Shaping a nanobody against a Pseudomonas DUF1289 protein

At the center of this site is a glutamine on a helix, its side-chain amide able both to give and to accept hydrogen bonds. It belongs to the target, a DUF1289 domain-containing protein from Pseudomonas, and the binder is a nanobody of 114 residues. All structures here are modeled, and their implications for binding are estimates that no experiment has tested.

The target sequence, possibly one domain of the protein: MNRIKTPCIGLCSTVYGDAVCRGCKRYDDEIIAWNGYDEARKGAVMQRLDGWLAQAMRDRCEVVDVERLLAGAKVLGVHGGSRAFVHHCAYEVIRRGARVITALEDYGIRLLPAVASLPLDELRDLLDQAVFQMAVQASTA

The starting nanobody: QVQLVETGGGLVQPGGSLRLSCTASGFPAGMNFRTWYRQAPGKQRELVAVINTKSGRTNYTDSVRGRFTISRDNTKNMVYLQMNSLKPEDTAVYYCNVATALSWGQGTQVTVSS

Folding the sequences together gives this model.
């Protein structure tokens, strides 16, 4: 079953009127409506999140082996890993594995020189901050 | 409202130096990465340098490593790019942001010409 799982990670920053969730980067109205969306609408939201992550990963890291990525995501307990949203899956691998992964290439992800000396938790934070900024910009367009 | 303003560009001879500044305002707590990008005419915007303003850790693309230095002044919420040993291929508009973004400031023009 390839049903799209919620991207929620339990960080509920929209409670105080934030337009964008700090955790999952969805708009507040999308979070409220999520359980009523069909698969096409959920897919559109996830494709947007994946596209922002693809932009954040450009020149920094790349998915080089999708099968290793999906297998590694499963080992790390990544919820809802999918080949349809490979950049979101790669981000979740980095997020959940930041303290335990010693070689990202075992997870199908290659680091490029511009981030090669960053600890993985700093790479996680960089990607998170880039996507949050994009989401905020889009929410005010 | 987040705003990033780049300054310090100019015309310089090969081998010269410039210092670019990135002034940030309206950033929420915890948005501590700053990245310099550049875009030459007809080319895609490319990464130059990144700093974690919290830890001070830096990284550079290979073409500028050893020549450019990114640094911070957290009391002024400023980030700098010291550019030494400039080459004609460094000619570009330079942009500052967290990382990549949907919208960008005006940038600051650097022109290296003999």
């Amino acid at each position: 079953m390839n049903r799209i799982k919620t991207p929620c990670i339990g960080l509920c920053s929209t409670v105080y009127g934030d337009a964008v969730c700090r955790g999952c980067k969805r708009y507040d109205d999308e979070i409220i409506a999520w359980n009523g969306y069909d698969e096409a609408r959920k897919g559109a939201v996830m494709q947007r999140l994946d596209g922002w992550l693809a932009q954040a990963m450009r020149d920094r890291c790349e998915v080089v082996d999708v099968e290793r990525l999906l297998a590694g995501a499963k080992v790390l307990g990544v919820h809802g890993g999918s080949r349809a949203f490979v950049h979101h899956c790669a981000y979740e691998v980095i997020r959940r594995g930041a303290r335990v992964i010693t070689a990202l290439e075992d997870y199908g992800i290659r680091l490029l020189p511009a981030v090669a000396s960053l600890p993985l938790d700093e790479l996680r934070d960089l990607l998170d901050q880039a996507v949050f900024q994009m989401a905020v910009q889009a929410s005010t367009a | 409202q987040v705003q990033l303003v780049e300054t310090g560009g100019g015309l310089v001879q090969p081998g010269g130096s410039l210092r670019l500044s990135c002034t940030a305002s309206g950033f929420p707590a915890g948005m501590n990465f700053r990245t310099w990008y550049r875009q030459a005419p007809g080319k895609q915007r490319e990464l130059v340098a990144v700093i974690n303003t919290k830890s001070g850790r830096t990284n550079y693309t290979d073409s500028v490593r050893g020549r450019f230095t990114i640094s911070r002044d957290n009391t002024k919420n400023m980030v700098y790019l010291q550019m030494n040993s400039l080459k004609p291929e460094d000619t570009a508009v330079y942009y500052c942001n967290v990382a990549t973004a949907l919208s960008w400031g005006q940038g600051t023009q650097v022109t290296v010409s003999s």

Numbering runs sequentially along each chain and follows no antibody scheme. The glutamine is the target's Gln129, and at the start the binder's CDR1 loop gathers around it. CDR2 meets the target's Glu122 and the loop running from Pro113 to Pro119, while CDR3 lies farther along the helix, by Gln133 and Gln137. Each design makes one swap in the parent, meaning the best design so far.

What does Thr100→Phe do to binding, given that this CDR3 threonine rests against the target's Gln55? It is predicted to enhance binding, and this design becomes the parent. The phenylalanine keeps Gln55 and also reaches the target's Ala56, Ala130 and Met134, while the binder's backbone at positions 99 and 100 gains hydrogen bonds to Gln133. A longer side chain probably spans a gap that threonine cannot, helping to seat the loop.

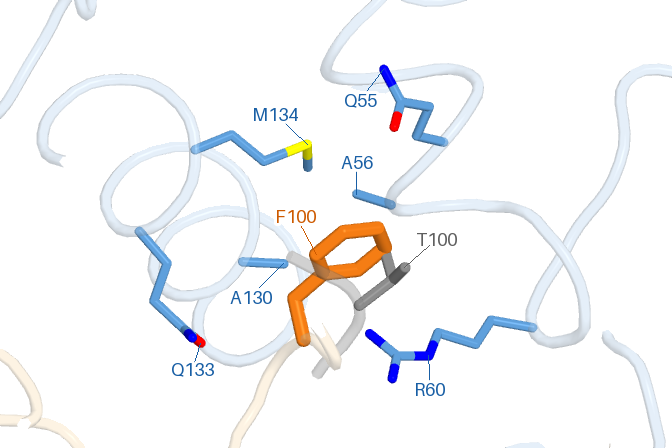
Thr100→Phe, with the old side chain gray, the new one orange, and target residues Gln55, Ala56, Arg60, Ala130, Gln133 and Met134 blue. The close-ups each come from a single predicted structure, whose polar contacts are dashed; a bond that most other predictions lack is treated as absent in the text.

Asn52 in CDR2 hydrogen-bonds to the target's Glu122. Does the Asn52→Gln variant enhance binding? No, it sharply reduces predicted binding, and the parent stays. The glutamine only grazes Glu122, and the binder's Ala99 loses its backbone bond to the target's Gln133, with new contacts elsewhere failing to compensate. The amide is the same, so the extra carbon likely carries it out of bonding position.

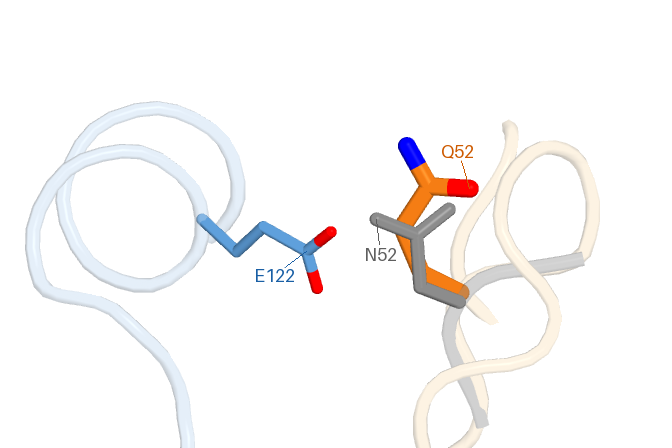
Asn52→Gln beside the target's Glu122.

Leu102 in CDR3 lies against the target's Gln133, Met134 and Gln137. Should I expect Leu102→Thr to boost binding? No, expect a steep decline, so the swap is dropped. Threonine hydrogen-bonds to Gln133 and still touches Gln137, but no longer reaches Met134. The new polar bond seems a poor trade for leucine's nonpolar contact with the methionine.

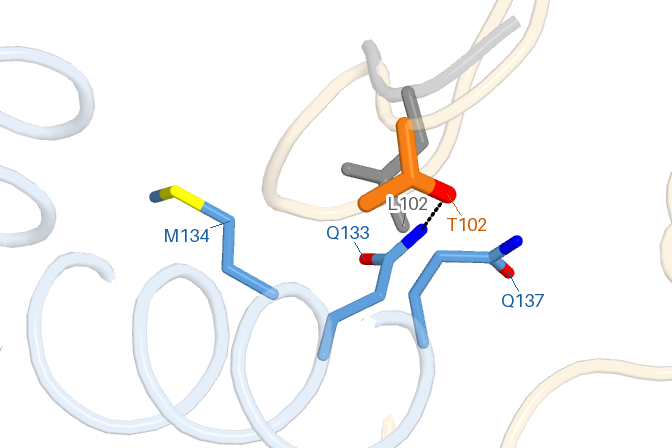
Leu102→Thr with the target's Gln133, Met134 and Gln137.

What happens when the binder carries Leu102→Tyr, replacing that same leucine against Gln133, Met134 and Gln137? Modeled binding deteriorates, and leucine stays. Of those partners tyrosine retains only Gln137, and the binder's Ala99 loses its backbone bond to Gln133. Both a smaller and a larger residue give up Met134, which suggests that leucine's shape suits this patch.

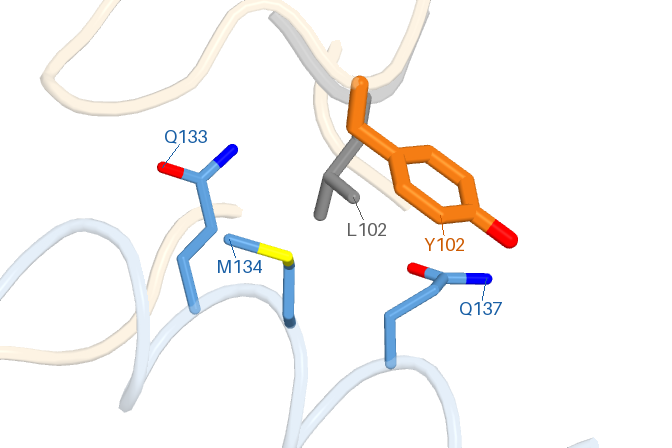
Leu102→Tyr with the target's Gln133, Met134 and Gln137.

Ala99 in CDR3 touches the target's Gln129 and hydrogen-bonds through its backbone to Arg60 and Gln133. What does Ala99→Gly do? It is predicted to impair binding severely and is not kept. The model finds no reliable placement for the binder, so there are no new contacts to read. Removing the methyl group may both leave a hollow and loosen a backbone that needs to hold still.

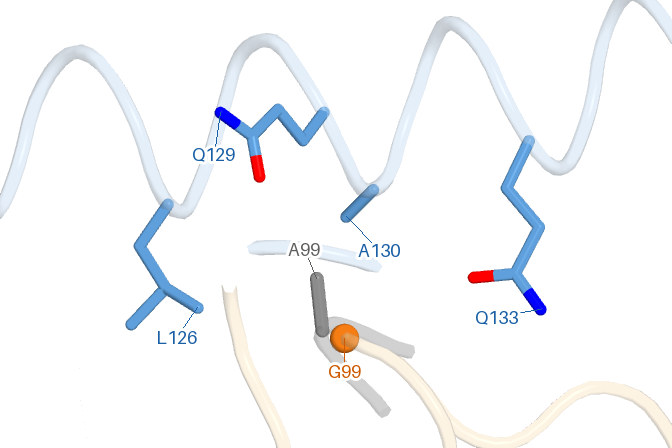
Ala99→Gly near the target's Leu126, Gln129, Ala130 and Gln133.

In the parent, Met31 of CDR1 leans on the target's Gln129, Phe132 and Gln133. Does Met31→Phe enhance binding? No, computed binding falls greatly, and methionine remains. The arrangement of the complex becomes uncertain. One possibility is that a rigid ring cannot follow the helix surface as a flexible methionine does.

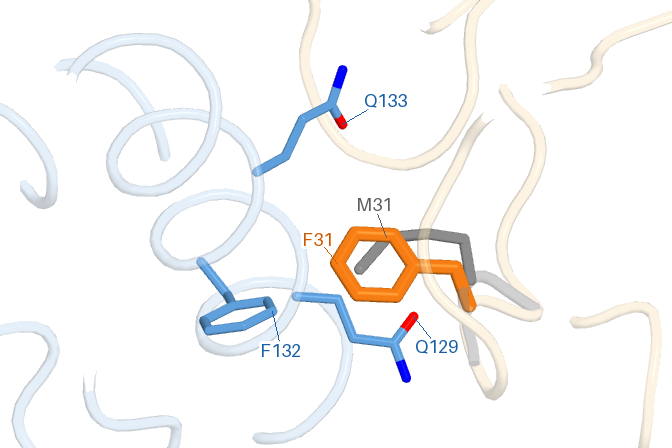
Met31→Phe with the target's Gln129, Phe132 and Gln133.

Should I expect a boost from Ala99→Asn, where the alanine meets the target's Gln129 and its backbone bonds to Arg60 and Gln133? No, expect a large decline, which leaves the parent in place. No trustworthy bound structure emerges. Asparagine may be too bulky or too polar for a spot where the binder's backbone comes so close to the target.

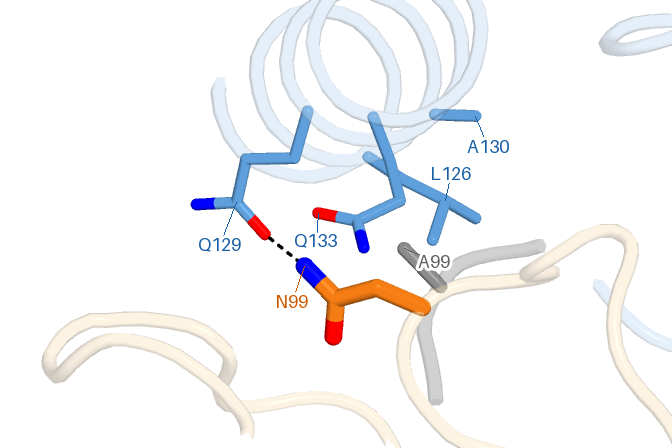
Ala99→Asn near the target's Leu126, Gln129, Ala130 and Gln133.

Phe33 in CDR1 covers the target's Asp125, Leu126 and Gln129. What happens when the binder carries Phe33→Lys? Predicted binding deteriorates badly, and the swap is discarded. The binder cannot be positioned with any certainty. Although lysine could in principle pair with the aspartate, losing the broad ring over Leu126 probably costs more than a charge can return.

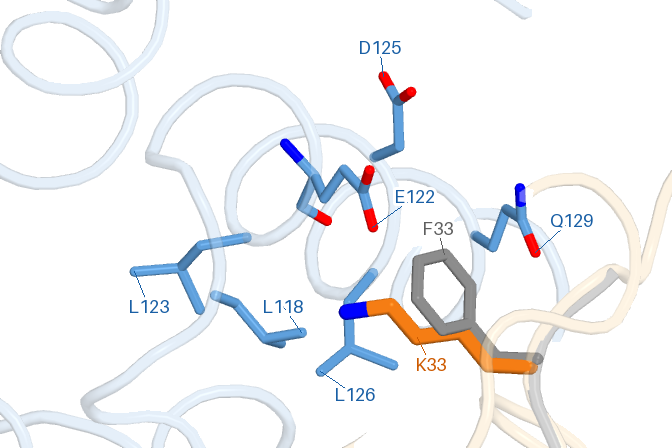
Phe33→Lys, laid onto the parent's pose, with target residues including Glu122, Asp125, Leu126 and Gln129.

Asn59 in CDR2 touches the target loop at Ala114, Val115, Ser117 and Leu118, and hydrogen-bonds to the backbone of Val115. What does Asn59→Ser do to binding? It enhances modeled binding, and this design, which also carries Phe100, becomes the parent. Serine bonds to the target's backbone at Ala114, Ala116 and Ser117 while staying against Val115, Ser117 and Leu118. The binder's Thr61 now meets Ala114 as well. A short side chain tipped with a hydroxyl seems to tuck into the loop and let it draw closer.

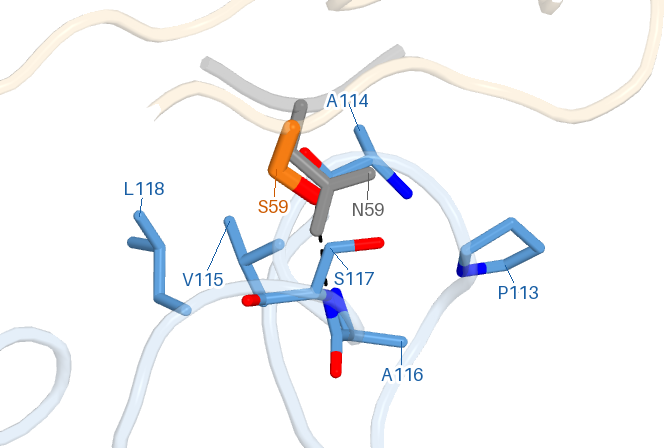
Asn59→Ser against the target loop from Pro113 to Leu118.

In this parent, the binder's Phe33 touches the target's Glu122 as well as Asp125, Leu126 and Gln129. Does the Phe33→Leu variant enhance binding? No, it is predicted to reduce binding drastically, and phenylalanine stays. As with lysine, the model settles on no dependable complex. Being nonpolar is apparently not enough, and the ring's size and flat face may be what counts.

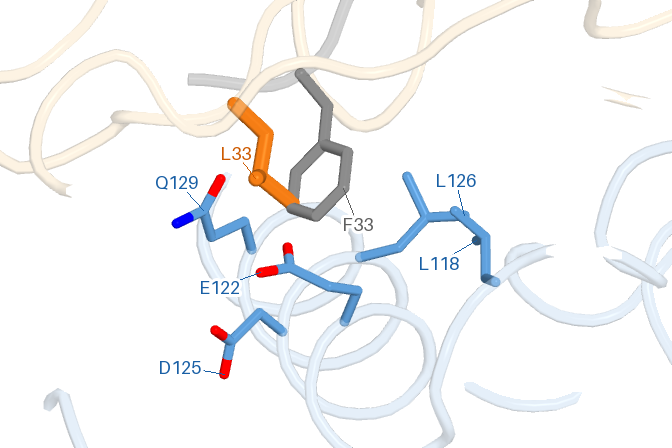
Phe33→Leu with the target's Leu118, Glu122, Asp125, Leu126 and Gln129.

The binder's Ala99 now sits against the target's Gln129 and Ala130, its backbone still bonded to Arg60 and Gln133. Should I expect Ala99→Tyr to boost binding? No, expect a severe decline, so alanine is retained. Tyrosine contacts only Gln133 and makes neither backbone bond. The neighboring Phe100 also loses the target's Ala56 and its own bond to Gln133. The ring likely props CDR3 away from the helix. Taken with glycine and asparagine, this points to a space suited to a methyl group.

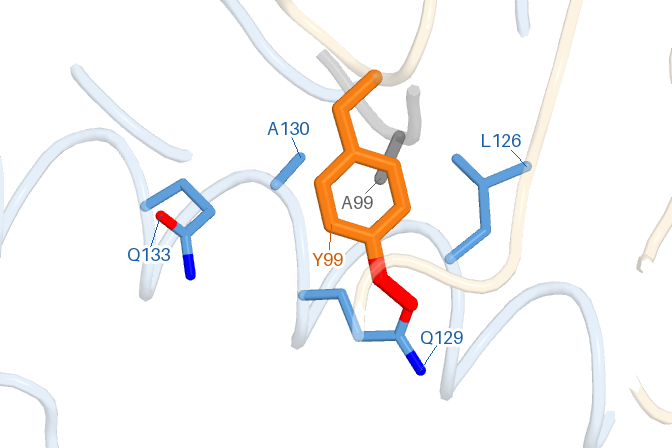
Ala99→Tyr near the target's Leu126, Gln129, Ala130 and Gln133.

Asn32 in CDR1 hydrogen-bonds to the target's Gln129 through both backbone and side chain. What happens with Asn32→Gly? Binding is expected to deteriorate, and the parent stands. Glycine hardly reaches Gln129, and the binder's Met31 slips off Gln129 and Gln133, although its Phe27 and the backbone of Phe33 gain contacts with Gln129. Glycine's flexibility probably lets the loop shift into a less favorable shape.

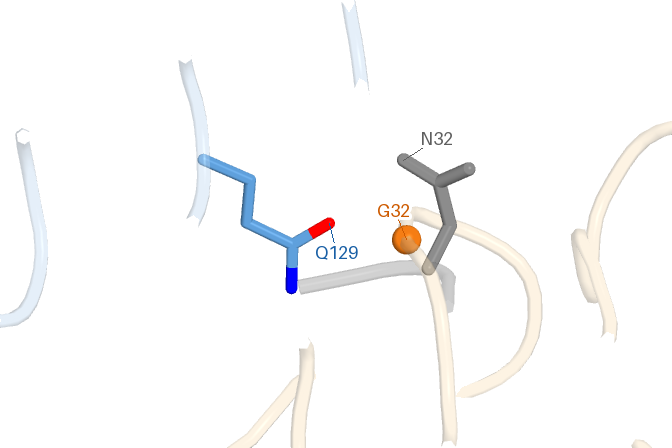
Asn32→Gly beside the target's Gln129.

What does Asn32→Glu do, replacing the same asparagine bonded to the target's Gln129? It leaves predicted binding about unchanged and is not carried forward. The side-chain bond disappears, as does the contact of the binder's Pro28 with the target's Phe132, but the backbone bond survives. Set beside glycine, this suggests that the backbone's position matters more here than the amide.

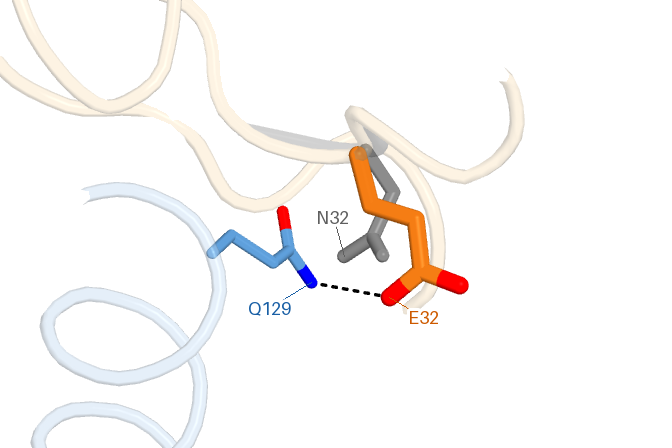
Asn32→Glu beside the target's Gln129.

Phe100 in CDR3 contacts the target's Gln55, Ala56, Ala130 and Met134, with a backbone bond to Gln133. Does Phe100→Gln enhance binding? No, computed binding is essentially unaltered, and the parent keeps phenylalanine. Glutamine lets go of Gln55 and Ala56, but holds Ala130, Met134 and the backbone bond, and also rests on Gln133. Reaching this stretch of helix, which threonine does not do, appears more important than being aromatic.

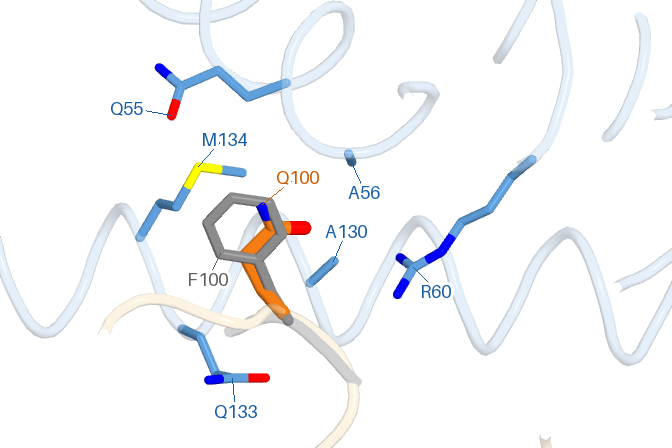
Phe100→Gln with the target's Gln55, Ala56, Arg60, Ala130, Gln133 and Met134.

Arg57 in CDR2 lies along the target's Pro119 and Glu122 and forms a salt bridge with the glutamate. Should I expect Arg57→Tyr to boost binding? No, expect little change, so arginine stays. Tyrosine covers the same residues without the salt bridge. Elsewhere the binder's Arg65 gains a bond to the backbone of the target's Pro113, while CDR1 sheds some contacts. Covering this surface may matter more than pairing charges, though those other shifts blur the comparison.

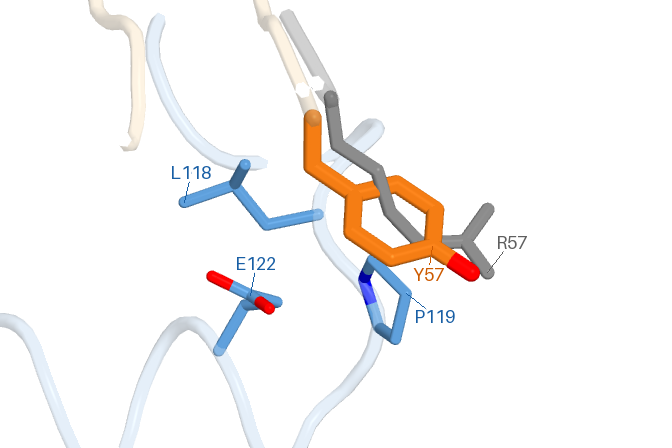
Arg57→Tyr with the target's Leu118, Pro119 and Glu122.

Ser59 in CDR2 nestles in the target loop, bonded to the backbone of Ala114, Ala116 and Ser117. What happens when the binder carries Ser59→Ile? Predicted binding deteriorates greatly, and serine is kept. Isoleucine touches Ala114 and Leu118 but makes none of those bonds. The binder also loses the contacts of Thr61 with Ala114 and Phe33 with Glu122, along with Tyr37's bond to the target's Arg60. A branched hydrocarbon offers the loop's polar backbone no partner and probably pushes it away.

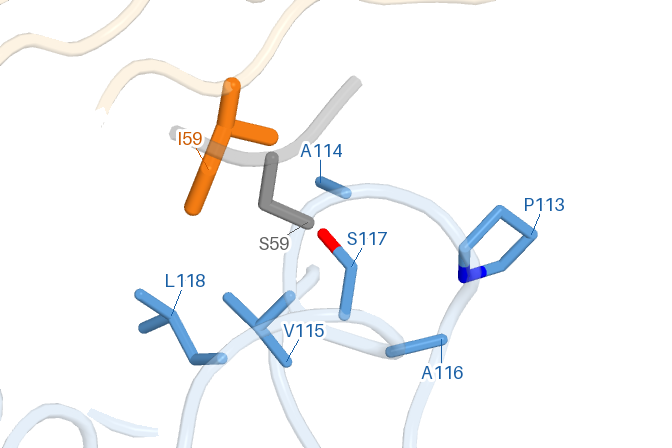
Ser59→Ile against the target loop from Pro113 to Leu118.

The best design overall is Asn59→Ser/Thr100→Phe, which has a confidently modeled interface and is predicted to bind far better than the starting nanobody.

Its sequence: QVQLVETGGGLVQPGGSLRLSCTASGFPAGMNFRTWYRQAPGKQRELVAVINTKSGRTSYTDSVRGRFTISRDNTKNMVYLQMNSLKPEDTAVYYCNVAFALSWGQGTQVTVSS

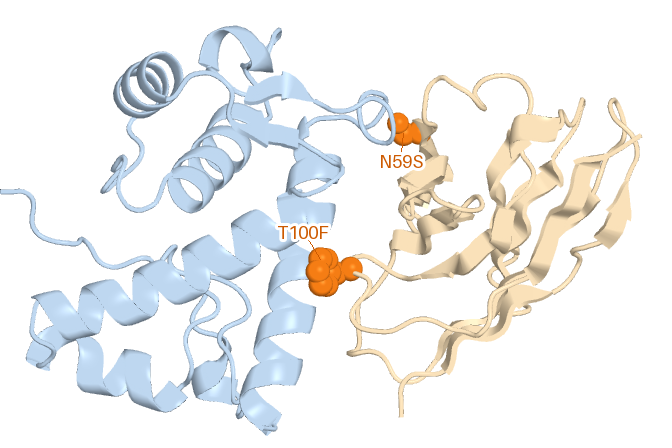
The whole final complex, with the target pale blue, the binder pale orange, and the changed side chains Ser59 and Phe100 as orange spheres.

What, then, does this target want from a binder? Along its helix from Glu122 to Gln137, the predictions favor closely fitted binder side chains: flexible methionine at 31, a phenylalanine ring at 33, a small alanine at 99 and a leucine at 102 that reaches the target's Met134. Binder position 100 does best with enough length to meet Ala130 and Met134, which phenylalanine and glutamine both supply. Hydrogen bonds from the binder's backbone to the target's Gln129 and Gln133 appear to anchor CDR1 and CDR3.

In CDR2 the predictions favor short polar residues, with serine at 59 bonding to the target loop's backbone and asparagine at 52 bonding to Glu122. There is some latitude at binder positions 32 and 57, which accept glutamate and tyrosine respectively. The predictions argue against glycine at 32 or 99, extra bulk at 59 or 99, a longer amide at 52, a rigid ring at 31, losing the ring at 33, and any swap at 102 that gives up contact with Met134.